# Stepwise substitutions in a minibinder against a biotin ligase

The target was biotin--[biotin carboxyl-carrier protein] ligase from Propionibacteriaceae, possibly a single domain of it: MSVSMWREVRWLDHTGSTNSDVAEEARRGGAEGLVVATLEQRAGRGRMDRTWVAPPGTSLAFSMLLEPRPELPQWGWLSLLAGMAVHAAVDGLATELGRVQLKWPNDVLIDGRKVCGILSERVEHQDGARAVIGIGINVSIGEDQLPVPTATSLRIAGLREDPRELLESVLEHFQPLYEHWQGAGEVRGEYQRRCASIGTPLRIVVDAQRVVEGIGNGVDEYGRLRVATASGIETFAVGDVIHARLAR

The starting design was a 63-residue minibinder: SEEERKELIELLRKFTKKQGLSFEKLLARLKEALKTGKINTKGLSEIEAFVLKIFANNFKKAQ

The predicted pose of the binder on its target:
């Protein structure tokens, strides 16, 4: 299918949260293919009640309205597909191989530092549930403006800083991944080939009281991370993953 | 089970290839660990010792 799924890309001068804007449309029965984008998000949201805030004009924030055909247990794939699309778009800006890495579940790294945040939300409707996928990408934020030293931006990495071209590239990479996933194609194998967490020593922070060490083994049919630990193979649906650096 | 052991061997092969480690060296240490019940990390790097510990424990459970 060569037809774009993106029915409308709506740019706002500012908003509270693009996920909230798209969720409102989804609650009203809005169709798949709406994208709301801004360079100024005033109440951005992240995973685990975290906030996503950046100085105005320095980060691209956008949200996509989706109507996935696969059953709800498969919807964990949506943030992984978004991560693959962002990774492909950002990797296309780099001239040196290996600078841009995908880290399970939804991190994109440049030179080991996080450039992107992804938030997936489900919205109920009488016609069936909708998915809202929010993506934030640090474009021109400077080193002195970063919220944490483990973050980066396209500017800090010396990469092209064009938010509109970046959005178009992400959407172009996302559509074929999404269509393939919906057609029951091989998404698990493709994710495992692209994800830097697979075959890497990991520390997984599950909650305040549990940290698990092991080796990234793969993902299961639902996109959950499989880790070979001292206790055997464990599967994780959520968690903060740290790629461990062990001496050779 | 034999199927689980086969999968673990393939995981070790993939891991050593990605990390630039010797599959044969670590497999030999793994076989020694299973025979003796002891994990010998002498002469191994930090990453090699970590890997040996993980795989030895998983192989014991796959029996």
């Amino acid at each position: 299918m060569s037809v774009s799924m993106w029915r409308e890309v709506r740019w706002l001068d500012h908003t509270g949260s693009t996920n909230s804007d798209v969720a409102e449309e989804a609650r009203r029965g809005g169709a798949e293919g709406l994208v709301v984008a801004t360079l100024e998000q005033r109440a951005g949201r992240g995973r685990m009640d975290r906030t996503w805030v950046a100085p105005p004009g320095t980060s691209l924030a956008f949200s996509m309205l989706l109507e996935p055909r696969p059953e709800l247990p498969q919807w964990g794939w949506l943030s992984l597909l978004a991560g693959m699309a962002v990774h492909a778009a950002v990797d296309g800006l780099a001239t040196e191989l290996g600078r841009v890495q995908l880290k399970w579940p939804n991190d994109v790294l440049i030179d080991g530092r996080k450039v992107c945040g992804i938030l997936s939300e489900r919205v109920e409707h009488q016609d069936g549930a909708r998915a809202v996928i929010g993506i934030g990408i640090n474009v021109s934020i400077g080193e002195d403006q970063l919220p944490v030293p483990t973050a980066t931006s396209l500017r800090i990495a010396g990469l092209r800083e064009d938010p509109r071209e970046l959005l178009e590239s992400v959407l172009e990479h996302f559509q074929p991944l999404y269509e393939h996933w919906q057609g029951a194609g091989e998404v698990r194998g493709e994710y495992q080939r692209r994800c830097a967490s697979i075959g890497t020593p990991l520390r997984i922070v599950v909650d305040a009281q549990r940290v698990v060490e092991g080796i990234g083994n793969g993902v299961d049919e639902y996109g959950r991370l499989r880790v070979a630990t001292a206790s055997g193979i464990e599967t994780f649906a959520v968690g903060d993953v740290i790629h461990a650096r062990l001496a050779r | 089970s034999e199927e689980e052991r086969k999968e673990l061997i393939e995981l070790l092969r993939k891991f050593t290839k990605k990390q630039g480690l010797s599959f044969e060296k670590l497999l030999a240490r793994l076989k020694e660990a299973l025979k003796t019940g002891k994990i010998n990390t002498k002469g191994l790097s930090e990453i090699e010792a970590f890997v040996l510990k993980i795989f030895a424990n998983n192989f014991k459970k796959a029996q």

All structures and binding outcomes here came from computational prediction, not from measurement.

## The site

The binder lay against strands and loops near the target's C-terminus. On binder helix 1, Phe15 touched the target's Gly199, Thr200, Pro201 and Ile215, while Lys18 and Gln19 hydrogen-bonded to nearby backbone. Binder residues 45 to 47, leading into helix 3, met the target's tail, Leu246 to Arg248. Further along helix 3, Phe50, Ile54 and Phe55 gathered around the target's Ile215, and Asn57, Asn58 and Lys61 reached its Thr229 to Gly232 loop.

Each candidate was made from the best design so far, called the parent, and compared with it. Residues numbered above 63 always belong to the target.

## K14L and K17R

Under K14L and K17R, the interface was predicted to become stronger. Both positions lie on binder helix 1, where neither lysine had touched the target consistently. Leu14 now rested against the target's Ile198 and Gly199, while Arg17 still found no lasting partner. Leucine suits such a nonpolar surface and is the likelier contributor, although the substitutions were not tested separately. This candidate became the parent.

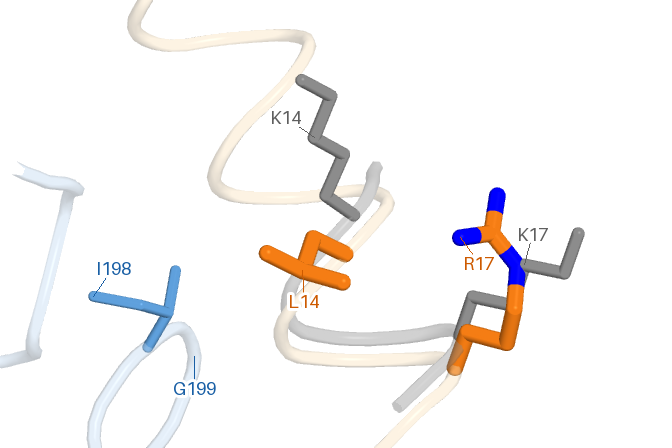
K14L and K17R near the target's Ile198 and Gly199, with old side chains in gray, new ones in orange and target residues in blue. The close-ups each come from a single predicted structure, whose polar contacts are dashed; the description keeps to bonds found in a majority of the models.

## L11F and N57D

Given L11F and N57D, the model expected essentially unaltered binding. On helix 1, Leu11 had touched the target's Ile215 and Asn217, and the larger phenylalanine also reached Gly216 and Ala228. On helix 3, Asp57 stayed beside the target's Ala230 but lost the hydrogen bond Asn57 had made to its backbone, perhaps because aspartate lacks an amide donor. Gains and losses may have cancelled, and the parent was kept.

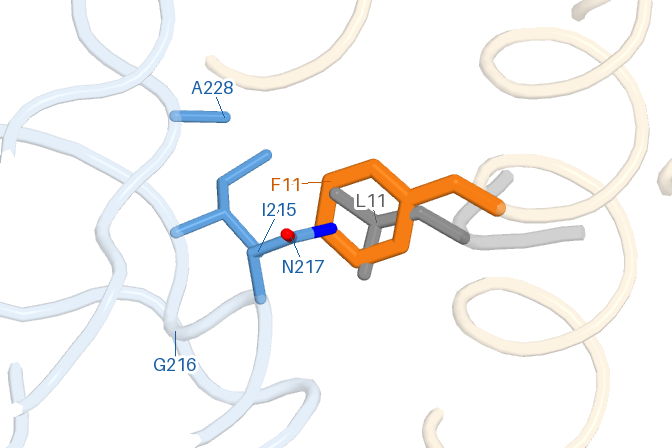
L11F beside the target's Ile215, Gly216, Asn217 and Ala228.

## L11S and I47W

Checked in silico, L11S with I47W looked like a major downgrade. The model could not place this candidate reliably, so only the old contacts offer clues. Serine removed most of the nonpolar side chain that had met the target's Ile215 and Asn217. Tryptophan added bulk early in helix 3, where Ile47 had nestled against the target's tail and made a backbone hydrogen bond with Ala247. Either could have been disruptive, and neither was retained.

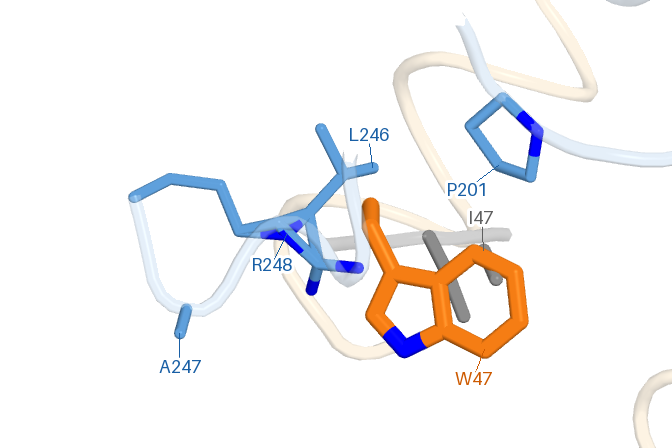
I47W with the target's Pro201, Leu246, Ala247 and Arg248.

## L11F and V51L

Under L11F and V51L, the predicted interface became much weaker. Phe11 kept the leucine's contacts with the target's Ile215 and Asn217, and Leu51 on helix 3 touched Ile215 as valine had. The binder's Leu14 lost touch with Gly199, but these contacts hardly explain so large a drop. Because L11F had been tolerated alongside N57D, crowding at position 51 is a plausible but unproven cause. The parent stayed.

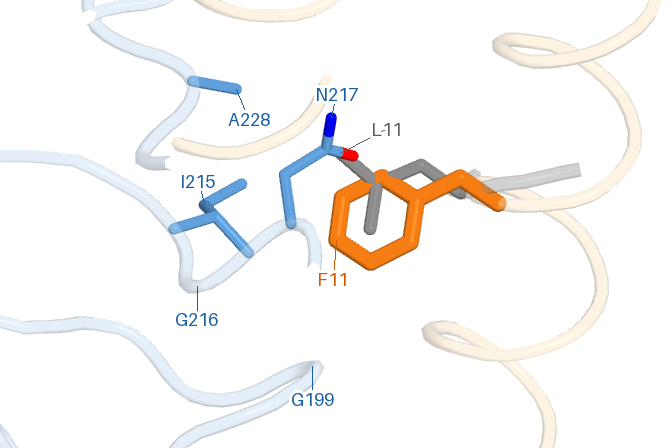
L11F among the target's Gly199, Ile215, Gly216, Asn217 and Ala228.

## F15E and G20L

Given F15E and G20L, the model expected greatly diminished binding and found no dependable arrangement of the complex. Phe15 had covered the target's Pro201 and Ile215, a nonpolar patch poorly suited to glutamate's charge. Gly20, in the loop after helix 1, had hydrogen-bonded through its backbone to the target's Arg248, and leucine may not accommodate the same turn. The candidate was discarded.

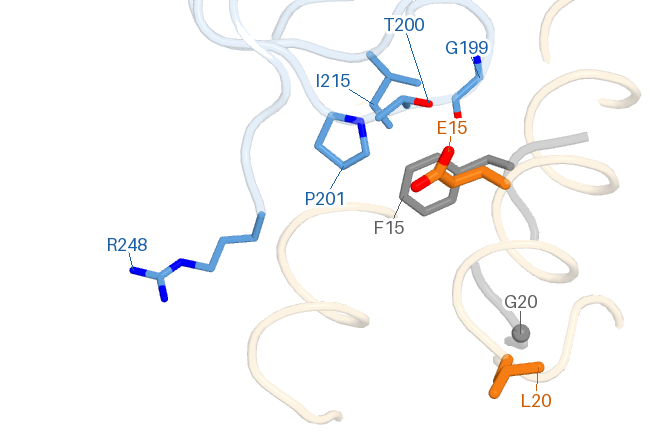
F15E and G20L with the target's Gly199 to Pro201, Ile215 and Arg248.

## E7M and I54L

E7M with I54L came out of the calculation as a steep downgrade, with the binder's position left uncertain. Glu7 on helix 1 had formed a salt bridge with the target's Arg226, which uncharged methionine cannot do. Ile54 had fitted between the target's Ile215 and Ala228 to Ala230. Leucine is the same size but branches differently, which can matter in a close fit. The blame could not be divided, and the parent stood.

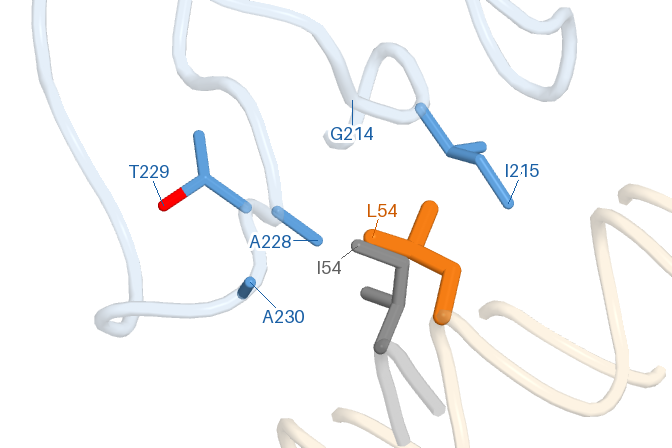
I54L near the target's Gly214, Ile215 and Ala228 to Ala230.

## L8F and E46I

Under L8F and E46I, the modelled interface weakened sharply. On helix 1, Phe8 reached the target's Ile233, whereas leucine had made no regular contact. However, Ile46 gave up all of Glu46's interactions with the target's Leu246 and Ala247, including the hydrogen bonds to Ala247's backbone. The binder's Ser45 also let go of Arg248, and Gln19 lost its bond to Gly199. New nonpolar contacts apparently could not make up for these losses, so the candidate was dropped.

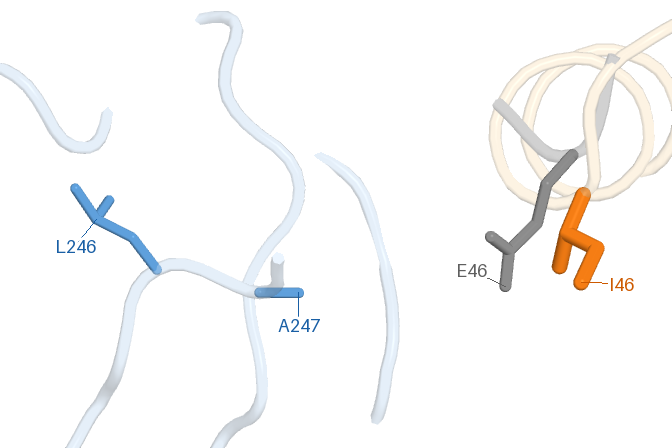
E46I beside the target's Leu246 and Ala247.

## S45Q and N58V

Given S45Q and N58V, expected binding fell drastically, and no trustworthy complex emerged. Ser45, in the loop before helix 3, had sat against the target's Arg248, where a longer glutamine might not fit. Asn58 had touched the target's Gly232 and hydrogen-bonded to the backbone of Thr229. Valine's side chain cannot make that bond and is also less comfortable in a helix. Neither substitution went forward.

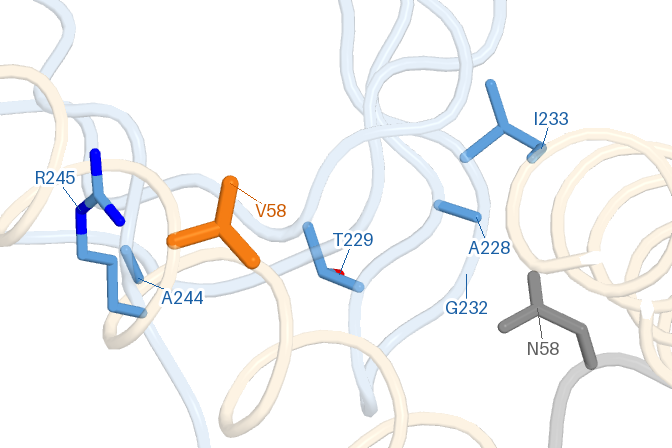
N58V, laid onto the parent's pose, with the target's Ala228, Thr229, Gly232 and Ile233.

## R5I

Evaluated computationally, R5I looked like an upgrade. Neither arginine nor isoleucine at this early position in helix 1 engaged the target. Elsewhere, the binder's Lys53 gained a salt bridge with the target's Glu213, and Val51 lost contact with Ile215. The effect was presumably indirect, perhaps through how the binder's helices settled, but the contacts do not establish a mechanism. This candidate became the parent.

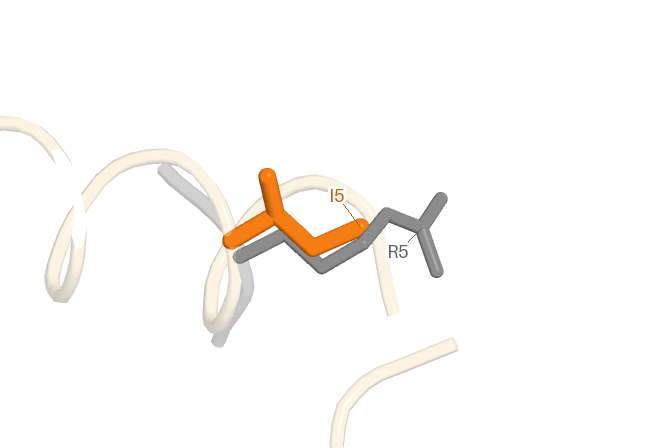
R5I, with no target residue close enough to be drawn.

## L11M and K53R

Under L11M and K53R, the interface was computed to be far weaker. Met11 kept the target's Asn217 but exchanged Ile215 for Ile233. On helix 3, Arg53 retained neither Lys53's salt bridge with Glu213 nor its contact with Ala230, so preserving a charge did not preserve the interaction. Hydrogen bonds from the binder's Glu7 to Asn217 and from Lys18 to Thr200 also disappeared, suggesting that helix 1 had shifted. The parent was retained.

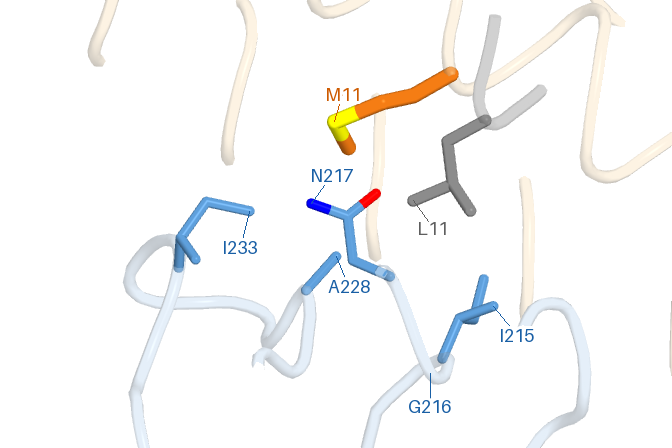
L11M near the target's Ile215 to Asn217, Ala228 and Ile233.

## L14F and F15K

Given L14F and F15K, the model anticipated much poorer binding and could not settle on a placement. Leu14 had lain against the target's Ile198 and Gly199, and Phe15 against Gly199, Pro201 and Ile215. As with glutamate earlier, lysine at position 15 probably brought a charge onto a surface that favors hydrocarbon. The bulkier Phe14 may also have contributed. Both substitutions were set aside.

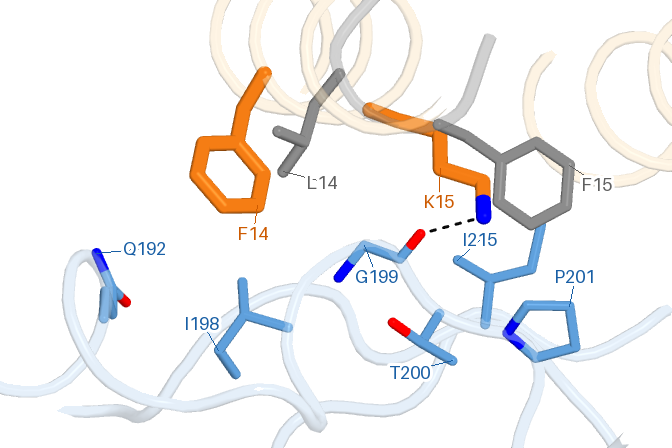
L14F and F15K with the target's Ile198 to Pro201 and Ile215.

## F15Y and I54V

In silico, F15Y with I54V registered as a severe downgrade, leaving no credible bound structure. Both substitutions look conservative. Yet tyrosine added a hydroxyl to the ring that had covered the target's Pro201 and Ile215, and valine removed a carbon from the side chain that had spanned Ile215 and Ala228 to Ala230. An unpaired polar group, a small cavity or both could account for the result. The parent was unchanged.

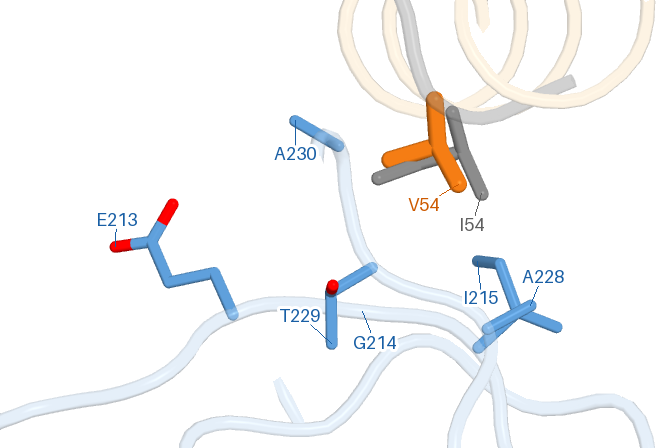
I54V with the target's Glu213 to Ile215 and Ala228 to Ala230.

## S45W and E46W

Under S45W and E46W, the predicted interface deteriorated greatly, and the model was unsure where the binder sat. Ser45 and Glu46 had held the target's Leu246 to Arg248 through close contacts and hydrogen bonds to Ala247's backbone. Adjacent tryptophans may have been too bulky to let that tail approach, and they also removed the glutamate's carboxylate. The candidate was not kept.

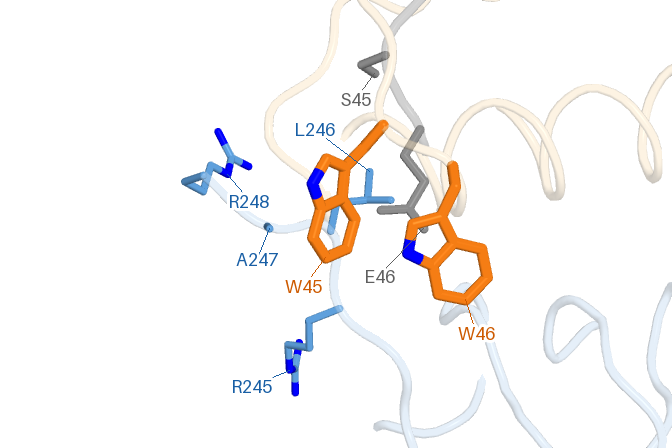
S45W and E46W beside the target's Arg245 to Arg248.

## K60M

Given K60M, the model expected diminished binding. Position 60, late in helix 3, had no persistent target contact with either side chain. The salt bridge between the binder's Lys53 and the target's Glu213 disappeared, although that alone need not explain the decline. Exchanging a charged residue for a nonpolar one may have affected the binder itself. The parent remained in place.

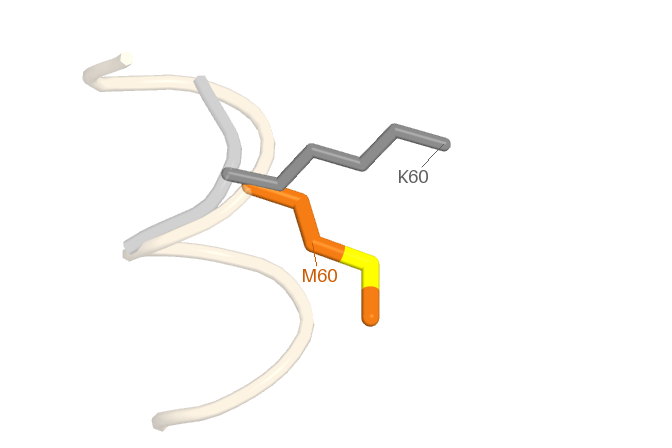
K60M, with no target residue near enough to be shown.

## I9M and V51G

Checked by prediction, I9M with V51G looked like an upgrade. Position 9 on helix 1 stayed clear of the target. Val51 had no longer been making regular contact, and Gly51 only grazed the target's Ile215. The binder's Lys18 gained contact with Ala196, and Ile47 with Pro201, while Phe15 lost Gly199 and the Lys53 salt bridge with Glu213 vanished.

Glycine usually destabilizes a helix, but removing bulk here may have let neighboring residues settle onto the target. That would fit the earlier result with the larger Leu51, although neither substitution at 51 was tested alone. This candidate became the parent.

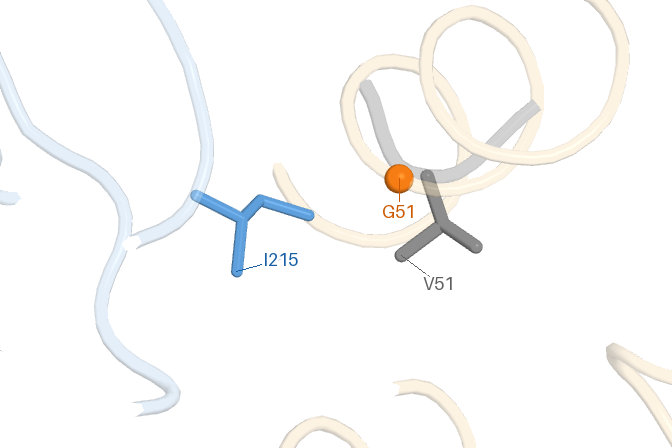
V51G beside the target's Ile215.

## Q19W and F50H

Under Q19W and F50H, the interface was predicted to be neither stronger nor weaker. At the end of helix 1, Trp19 preserved Gln19's hydrogen bond to the target's Gly199 backbone and its contact with Pro201, and added Thr200. On helix 3, the smaller, more polar His50 kept Pro201 and Leu246 but lost Phe50's reach across Glu213 to Ile215. One change may have offset the other, and the parent was kept.

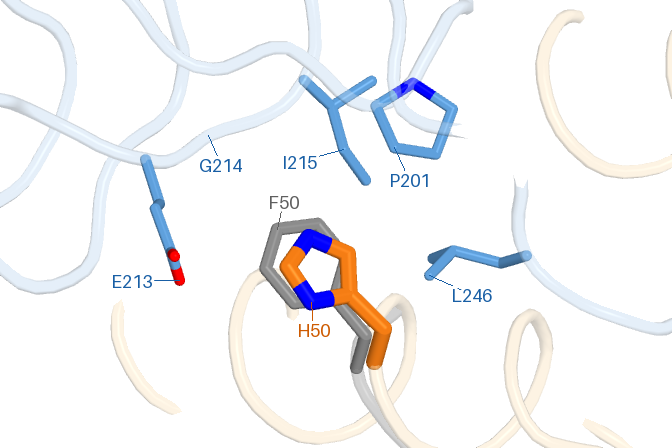
F50H with the target's Pro201, Glu213 to Ile215 and Leu246.

## The best design

The best design carried R5I, I9M, K14L, K17R and V51G, and was predicted to bind far better than the starting design, with a confidently modelled interface.

Its sequence was: SEEEIKELMELLRLFTRKQGLSFEKLLARLKEALKTGKINTKGLSEIEAFGLKIFANNFKKAQ

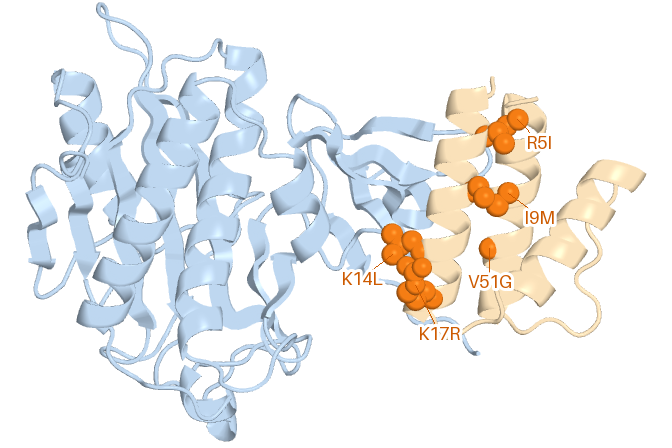
The whole final complex, with the target in pale blue, the binder in pale orange and side chains that differ from the start as orange spheres.

## What this target wants from a binder

The predictions favored nonpolar coverage of the target's Ile198, Pro201 and Ile215, supplied by the binder's Leu11, Leu14, Phe15, Ile47, Phe50, Ile54 and Phe55. Every candidate that replaced Phe15 or Ile54 fared far worse, even with close analogues, though each carried a second substitution. Phe11, and Trp19 with His50, were tolerated in particular combinations.

Around this core, the predictions favored polar partners: the binder's Glu7 for Arg226 and Asn217, Lys18 and Gln19 for the backbone from Ala196 to Gly199, and Asn57, Asn58 and Lys61 for the backbone from Thr229 to Ser231. The target's tail was held by the binder's Gly20, Ser45, Glu46 and Ile47. A salt bridge to Glu213 was dispensable.

The modelled outcomes argued against charge at binder position 15, added bulk at 45 to 47 or at 51, and trading the polar contacts of 7, 46 or 58 for nonpolar side chains. They also favored examining positions outside the interface, where R5I improved predicted binding and K60M reduced it.